Interviewer: The target is a CoA-binding domain-containing protein from Pseudonocardiaceae.

Target sequence: MSDTATAERVLSEASTIAVVGLSRDPAKSAHSVPAAMQSAGFRVIPVHPSADVLLGERVYRSLADIPEHVDIVDVFRPSGEAAAVARDAAAIGATALWLQQGIISEEARTIAAEAGMDYVEDQCIAVVRALAGITR

Starting minibinder sequence: SREERRERLIEMLRRIVENPERFLDRFGSSPDALDELVDMLDFEIQIFLEHYRAYARGEDYNPIDEDDDQ

All structures and binding outcomes here come from computational prediction, not measurement.

How would you describe the impact of the binder substitution Tyr61→Ala?

Designer: Negative, most likely. Tyr61 sits in a loop and only grazes target Ser29, Pro78, Gln101 and Gly102, yet with alanine the binder cannot be placed reliably. Such light contacts hardly explain the loss; perhaps the ring helps organize the loop. Tyr61 stays.

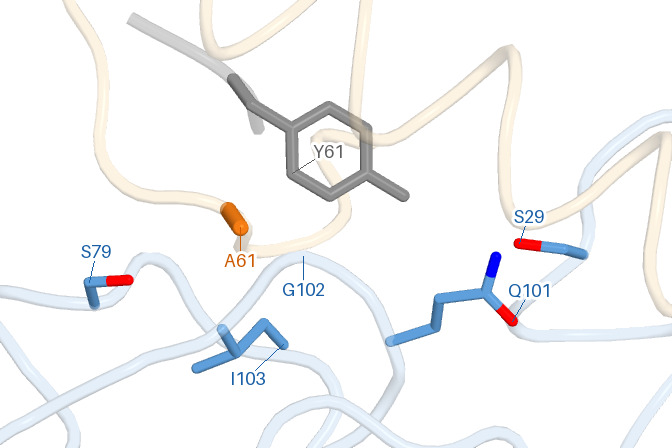
Tyr61→Ala laid onto the earlier pose, with the old side chain gray, the new one orange, and target Ser29, Ser79, Gln101, Gly102 and Ile103 blue. The close-ups each come from a single predicted structure, whose polar contacts are dashed; the text counts only contacts that most of the models share.

Interviewer: Should Arg5→Tyr with Ile16→Met be considered a gain-of-binding design?

Designer: No, the predicted effect is neutral. Neither position, both in helix 1, engages the target steadily before or after. Binder Glu44 loses its hydrogen bond to target Gln101, and binder Asp65 its salt bridge to target Lys28, at no evident net cost. The parent sequence, the best so far, is unchanged.

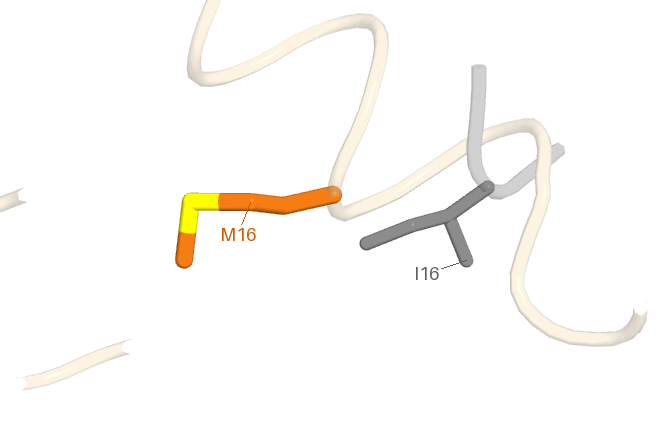
Ile16→Met, with the old binder laid onto the new pose and no target residue near enough to draw.

Interviewer: Does Met12→Trp make this a weaker binder?

Designer: No, predicted binding is about the same, so Met12 stays. The larger side chain reaches from helix 1 to target Gln101, where methionine has no lasting contact. However, binder Glu44 loses its hydrogen bond to that residue, which may offset the new packing.

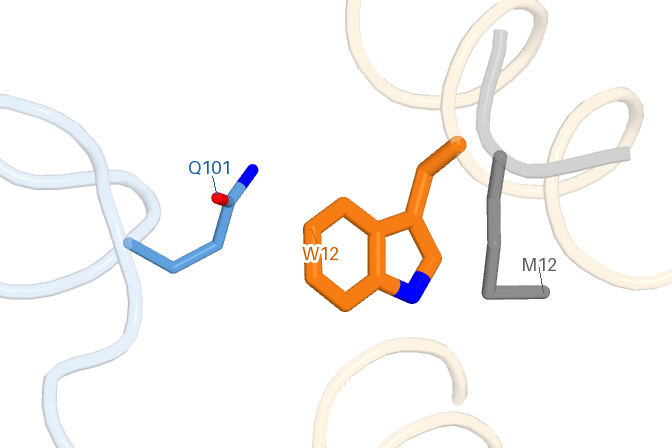
Met12→Trp beside target Gln101, with the old binder laid onto the new pose.

Interviewer: We are deciding which designs to keep, so should Asp65→Gly bind worse than the parent sequence?

Designer: No, it is predicted to bind better, and it is kept. This loop aspartate forms a salt bridge with target Lys28 but also lies near the negative target Asp25. Glycine merely brushes Lys28, while binder Asp68 gains packing and a hydrogen bond with target His48. Less repulsion and a more flexible backbone may let the loop settle.

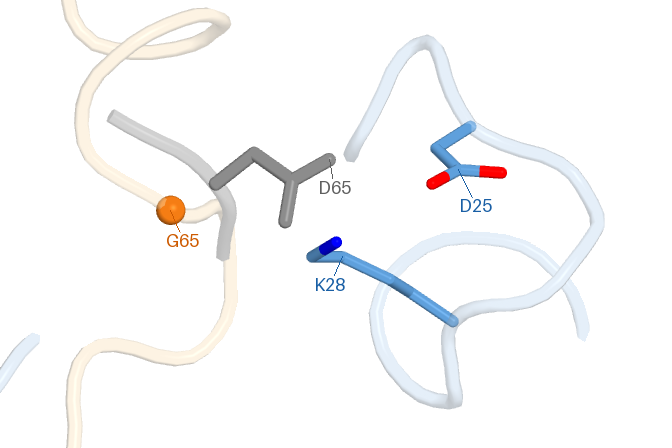
Asp65→Gly with target Asp25 and Lys28.

Interviewer: What is the impact of Arg15→Tyr together with Glu50→Leu?

Designer: Strongly negative, the prediction says, with no dependable placement of the binder. In the parent sequence, Arg15 on helix 1 forms a salt bridge with target Asp122 and hydrogen-bonds to its backbone. Glu50 on helix 2 hydrogen-bonds to the side chain and backbone of target Ser29. Tyrosine lacks the charge and leucine the polar group, so either could be responsible. Neither is kept.

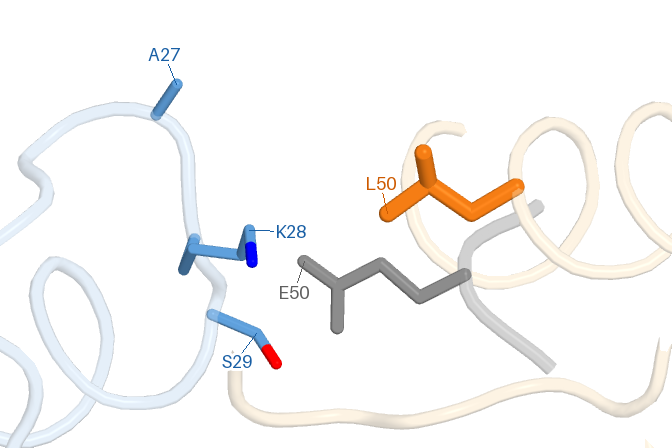
Glu50→Leu with target Ala27, Lys28 and Ser29.

Interviewer: Is the design with Glu50→Gln, Ile64→Asp and Gln70→Tyr a gain for binding?

Designer: No, it shows a large predicted loss and is dropped. Its binding geometry is uncertain, so only the old contacts offer clues. Glutamine removes the charge beside target Ser29. Aspartate puts a charge where the loop's Ile64 rests against target Gly21, Ser23 and Arg77. The terminal Gln70 bonds to target Ser50 through its backbone, which tyrosine could in principle preserve. The effects cannot be separated.

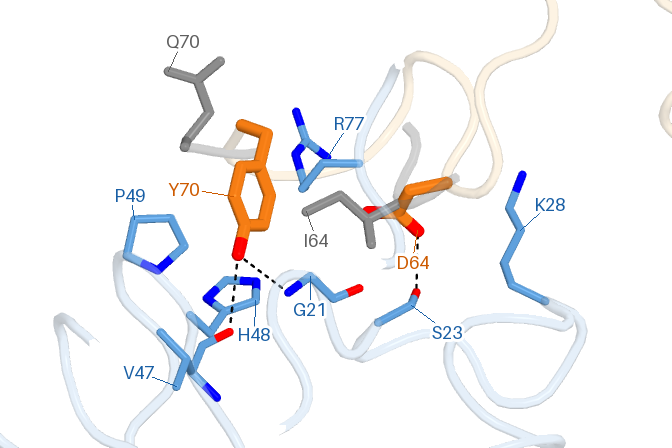
Ile64→Asp and Gln70→Tyr with target residues including Gly21, Ser23, His48 and Arg77.

Interviewer: Do Arg22→Leu and Ile64→Ala weaken the binder?

Designer: No, modelled binding is essentially unchanged, and the parent sequence stands. Position 22 in helix 1 loses its packing against target Leu131, and Ala64 only skims the surface that isoleucine covers. Binder Arg15 also releases target Asp122. New contacts may compensate, including binder Tyr61 against target Gly102 and binder Pro63 against target Ile103.

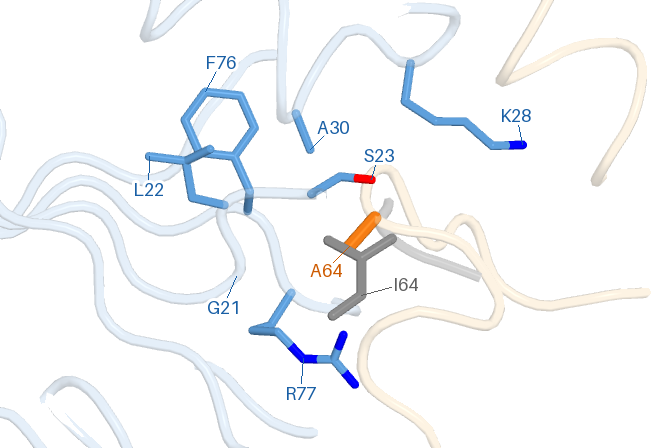
Ile64→Ala with target residues including Gly21, Ser23, Phe76 and Arg77.

Interviewer: Should a design with Tyr61→Asp and Asp68→Thr bind worse than the parent sequence?

Designer: Yes, it is predicted to bind worse, so it is set aside. The loop's Asp68 hydrogen-bonds to target Ser23, His48 and the Arg24 backbone, and pairs with Arg24's charge. Neutral threonine just grazes target Lys28. Position 61 touches the target lightly either way, but binder Pro63 comes away from target Phe76, Arg77 and Pro78. Either substitution may unseat the loop.

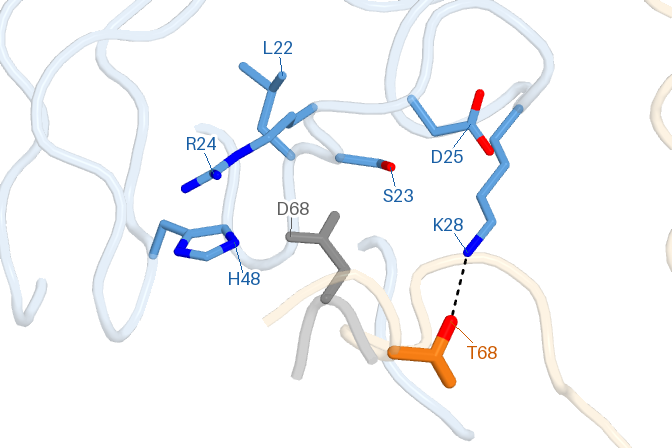
Asp68→Thr with target residues including Ser23, Arg24, Lys28 and His48.

Interviewer: How would you describe the impact of Ile64→Leu?

Designer: Positive, according to the prediction, and Leu64 joins the parent sequence. It keeps the packing against target Gly21 and Ser23, trades target Arg77 for His48, and adds a hydrogen bond from its backbone to target Lys28. The two side chains are equal in size and both hydrophobic, so the different branching probably improves the fit.

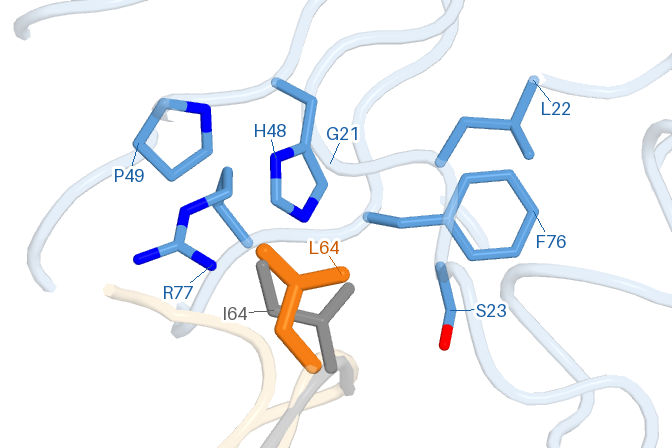
Ile64→Leu with target residues including Gly21, Ser23, His48 and Arg77.

Interviewer: Should Glu36→Asp, Phe43→Leu and Asp69→Arg together count as a gain of binding?

Designer: Yes, computed binding improves, and all three are carried forward. On helix 2, Asp36 retains the salt bridge to target Arg129 but loses contact with target Ala130. Leu43 still lies against target Ser32 and Val33, without phenylalanine's reach to Ala36, Ala126 and Val127. In the loop, Asp69 pairs with target Arg77 but sits near the negative target Glu81, whereas Arg69 only brushes target Pro49. Removing that repulsion may help, as may new packing of binder Asn19 against target Leu131, but no single substitution can take the credit.

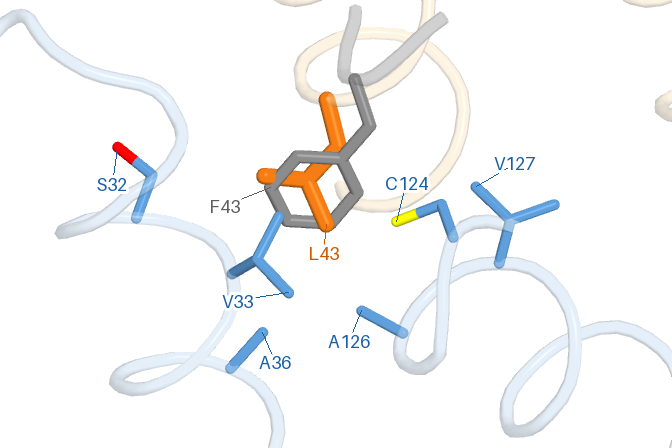
Phe43→Leu with target residues including Ser32, Val33, Ala36 and Val127.

Interviewer: Do Arg8→Tyr and Phe27→His make a weaker binder?

Designer: No, a stronger one is predicted, and both helix 1 substitutions are kept. Binder Arg8 has a salt bridge to target Asp122; tyrosine instead lies against target Asp122 and Gly102, hydrogen-bonding to the former and to the latter's backbone. Where Phe27 simply rests on target Gly133, histidine packs against target Leu131 and bonds to the backbone there and at Ala130. Rings with polar groups seem to suit these sites, though their separate contributions are unknown.

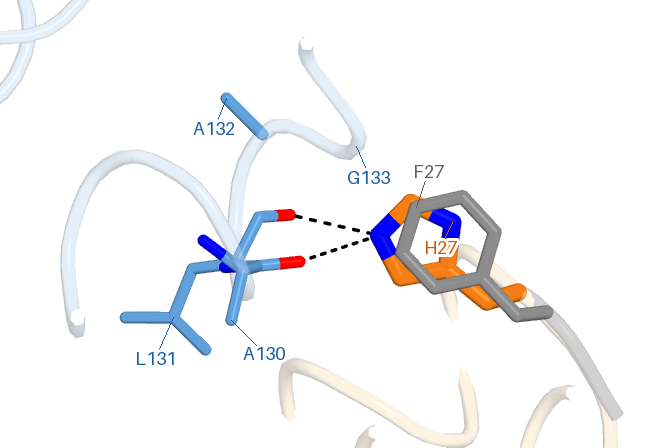
Phe27→His with target Ala130, Leu131, Ala132 and Gly133.

Interviewer: In choosing what to keep, should we expect His51→Phe, Leu64→Thr and Glu66→Pro to bind worse than the parent sequence?

Designer: Yes, far worse in the prediction, so none is kept. Phe51 on helix 2 still touches target Gly102 but cannot make histidine's hydrogen bond to the target Gln101 backbone. Leu64, which in this parent lies against target Arg77 and Pro78, gives way to a threonine bonding to target Gly21, Phe76 and Arg77. Position 66 has no stable contact either way, though proline restricts the loop. Binder Pro63 also leaves target Arg77 and Pro78, and the new polar contacts apparently do not cover the losses.

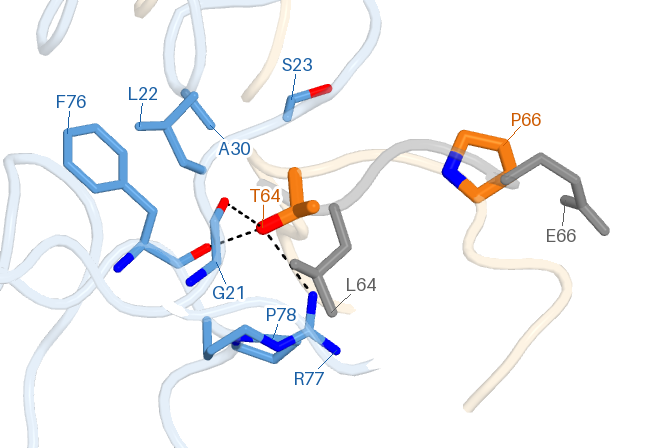
Leu64→Thr and Glu66→Pro with target residues including Gly21, Phe76, Arg77 and Pro78.

Interviewer: What impact do Arg15→Gln, Glu50→Asp and His51→Tyr have together?

Designer: A strongly negative one is predicted, with no trustworthy bound arrangement, so the parent sequence stands. Glutamine cannot form the salt bridge to target Asp122, aspartate may be too short to reach target Ser29, and the bulkier tyrosine may disrupt the bond to target Gln101. Any of these could matter.

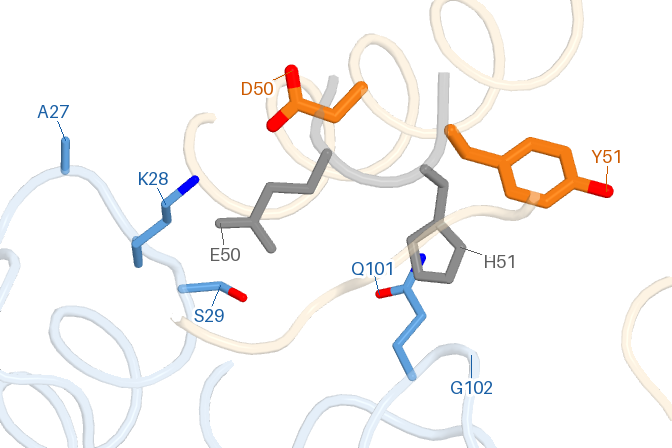
Glu50→Asp and His51→Tyr with target Ala27, Lys28, Ser29, Gln101 and Gly102.

Interviewer: Should Leu64→Phe be considered a gain-of-binding substitution?

Designer: No, predicted binding falls sharply, and this design is dropped. Compared with leucine, the ring leaves target Pro78, keeps Arg77, and spreads over Gly21, Leu22, Ser23, His48 and Pro49. Farther away, binder Asn19 loses its packing and binder His27 its hydrogen bond at target Leu131, while binder Arg26 loses a salt bridge to target Glu8. Accommodating the ring in this loop may pull helix 1 out of position.

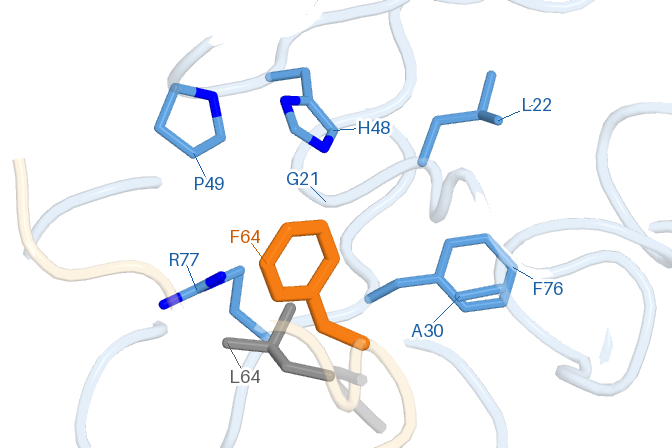
Leu64→Phe with target residues including Gly21, Leu22, His48, Pro49 and Arg77.

Interviewer: Does Leu64→Phe combined with Asn62→Asp make a weaker binder?

Designer: No, it is predicted to be stronger, and it becomes the parent sequence. Phe64 covers much the same patch, but its backbone now bonds to target Lys28 instead of Ser23, and those helix 1 contacts survive. Binder Asp68 gains a salt bridge to Lys28, while binder Arg15 loses its own to target Asp122. Asn62→Asp is the only difference from the previous design, so it makes Phe64 favorable here. Both residues at 62 rest against target Pro78, leaving the mechanism unclear.

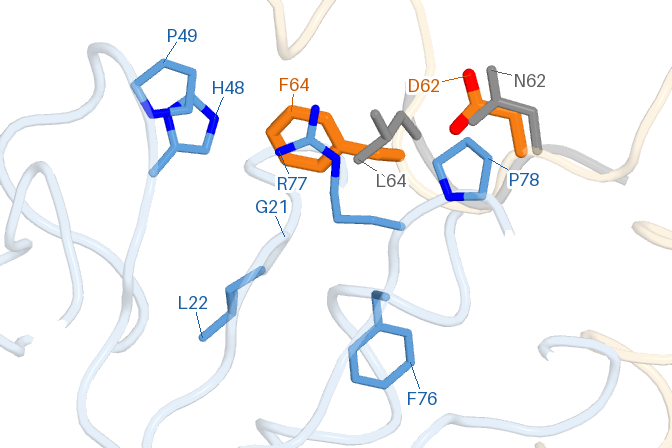
Leu64→Phe and Asn62→Asp with target residues including Leu22, His48, Arg77 and Pro78.

Interviewer: Should Arg15→Gln with Asp32→Glu bind worse than this parent sequence?

Designer: Yes, it is expected to bind much worse, and neither is kept. Position 15 in helix 1 and position 32 in helix 2 have no persistent target contact before or after. Yet binder Tyr8 loses its hydrogen bonds to target Gly102 and Asp122, suggesting an indirect effect.

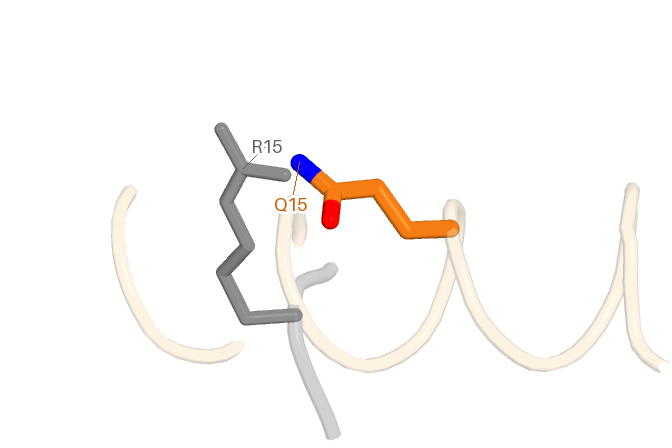
Arg15→Gln in the paired design, with the old binder laid onto the new pose and no target residue near enough to draw.

Interviewer: How would you describe the impact of Arg15→Gln alone?

Designer: Strongly negative in the prediction, so the loss does not require Asp32→Glu. Binder Tyr8 loses the same bonds, and a regained bond from binder Glu44 to target Gln101 does not compensate. Arg15 stays. It may help orient helix 1, but its own contacts do not explain the result.

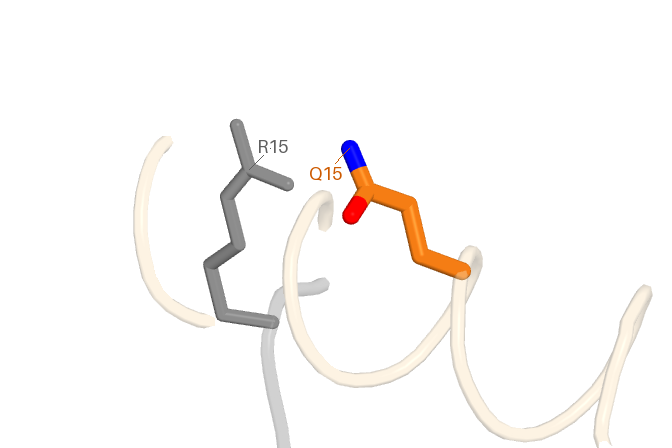
Arg15→Gln alone, with the old binder laid onto the new pose and no target residue within drawing range.

Interviewer: Is Arg22→Leu with Asp67→Ala a gain-of-binding design?

Designer: No, a large loss is predicted, and it is dropped. Binder Arg22 only grazes target Leu131, and the loop's Asp67 likewise target Arg24; neither replacement holds a contact. Again binder Tyr8 loses its bonds to target Gly102 and Asp122. Arg22→Leu appears in an earlier neutral design, but with a different parent and partner, so Asp67→Ala cannot be singled out.

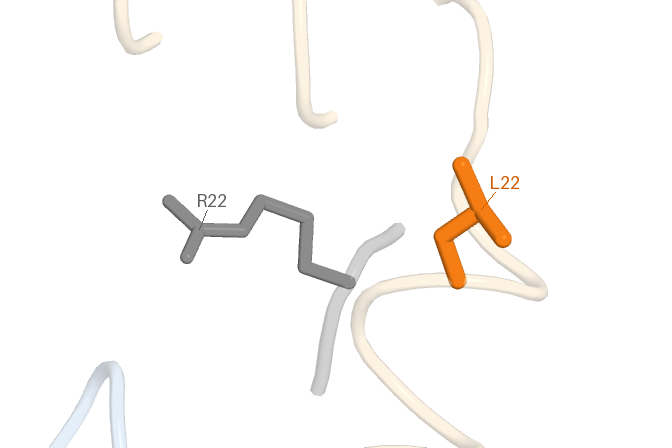
Arg22→Leu, with the old binder laid onto the new pose and no target residue close enough to show.

Interviewer: Which design is best overall?

Designer: The one carrying Arg8→Tyr, Phe27→His, Glu36→Asp, Phe43→Leu, Asn62→Asp, Ile64→Phe, Asp65→Gly and Asp69→Arg. It is predicted to bind far better than the start, with a confidently modelled interface.

Final sequence: SREERREYLIEMLRRIVENPERFLDRHGSSPDALDDLVDMLDLEIQIFLEHYRAYARGEDYDPFGEDDRQ

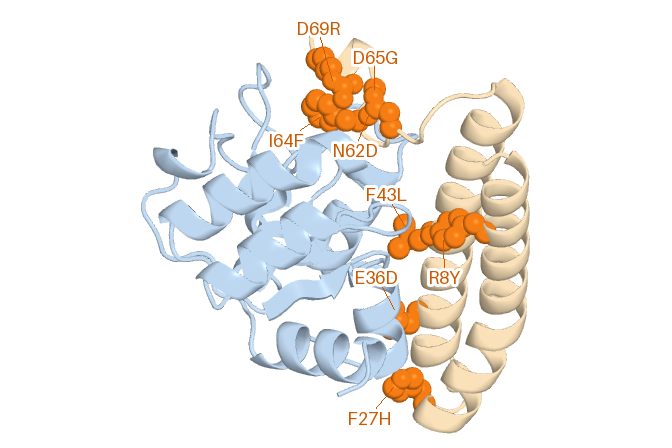
The whole final complex, with the target pale blue, the binder pale orange and side chains that differ from the start as orange spheres.

Interviewer: What does this target want from a binder?

Designer: On helix 1, the predictions favor rings that can hydrogen-bond: Tyr8 at target Gly102 and Asp122, and His27 at the backbone of target Ala130 and Leu131. Binder Phe23 and Met40 add hydrophobic cover over that latter patch.

On helix 2, they favor hydrophobic Leu43 against target Val33 and Ile47 against target Cys124, among polar partners: Asp36 for target Arg129, Gln46 for target Ser32, Glu50 for target Ser29 and His51 for target Gln101. Every design altering Glu50 or His51 fares far worse, although neither is changed alone.

In the loop, they favor Tyr61, Pro63 against target Phe76 and Arg77, and a sizeable hydrophobic residue at 64: leucine or, better, phenylalanine accompanied by Asp62. They also favor glycine at 65, aspartate at 68 for target Ser23, Lys28 and His48, and possibly arginine at 69, which ends up paired with target Glu81.

The predictions argue against an acid at 65 beside target Asp25, and against assuming that residues with little contact, such as binder Arg15 and Tyr61, are free to change. Extra local contacts appear to offer little when helix 1 loses its hold.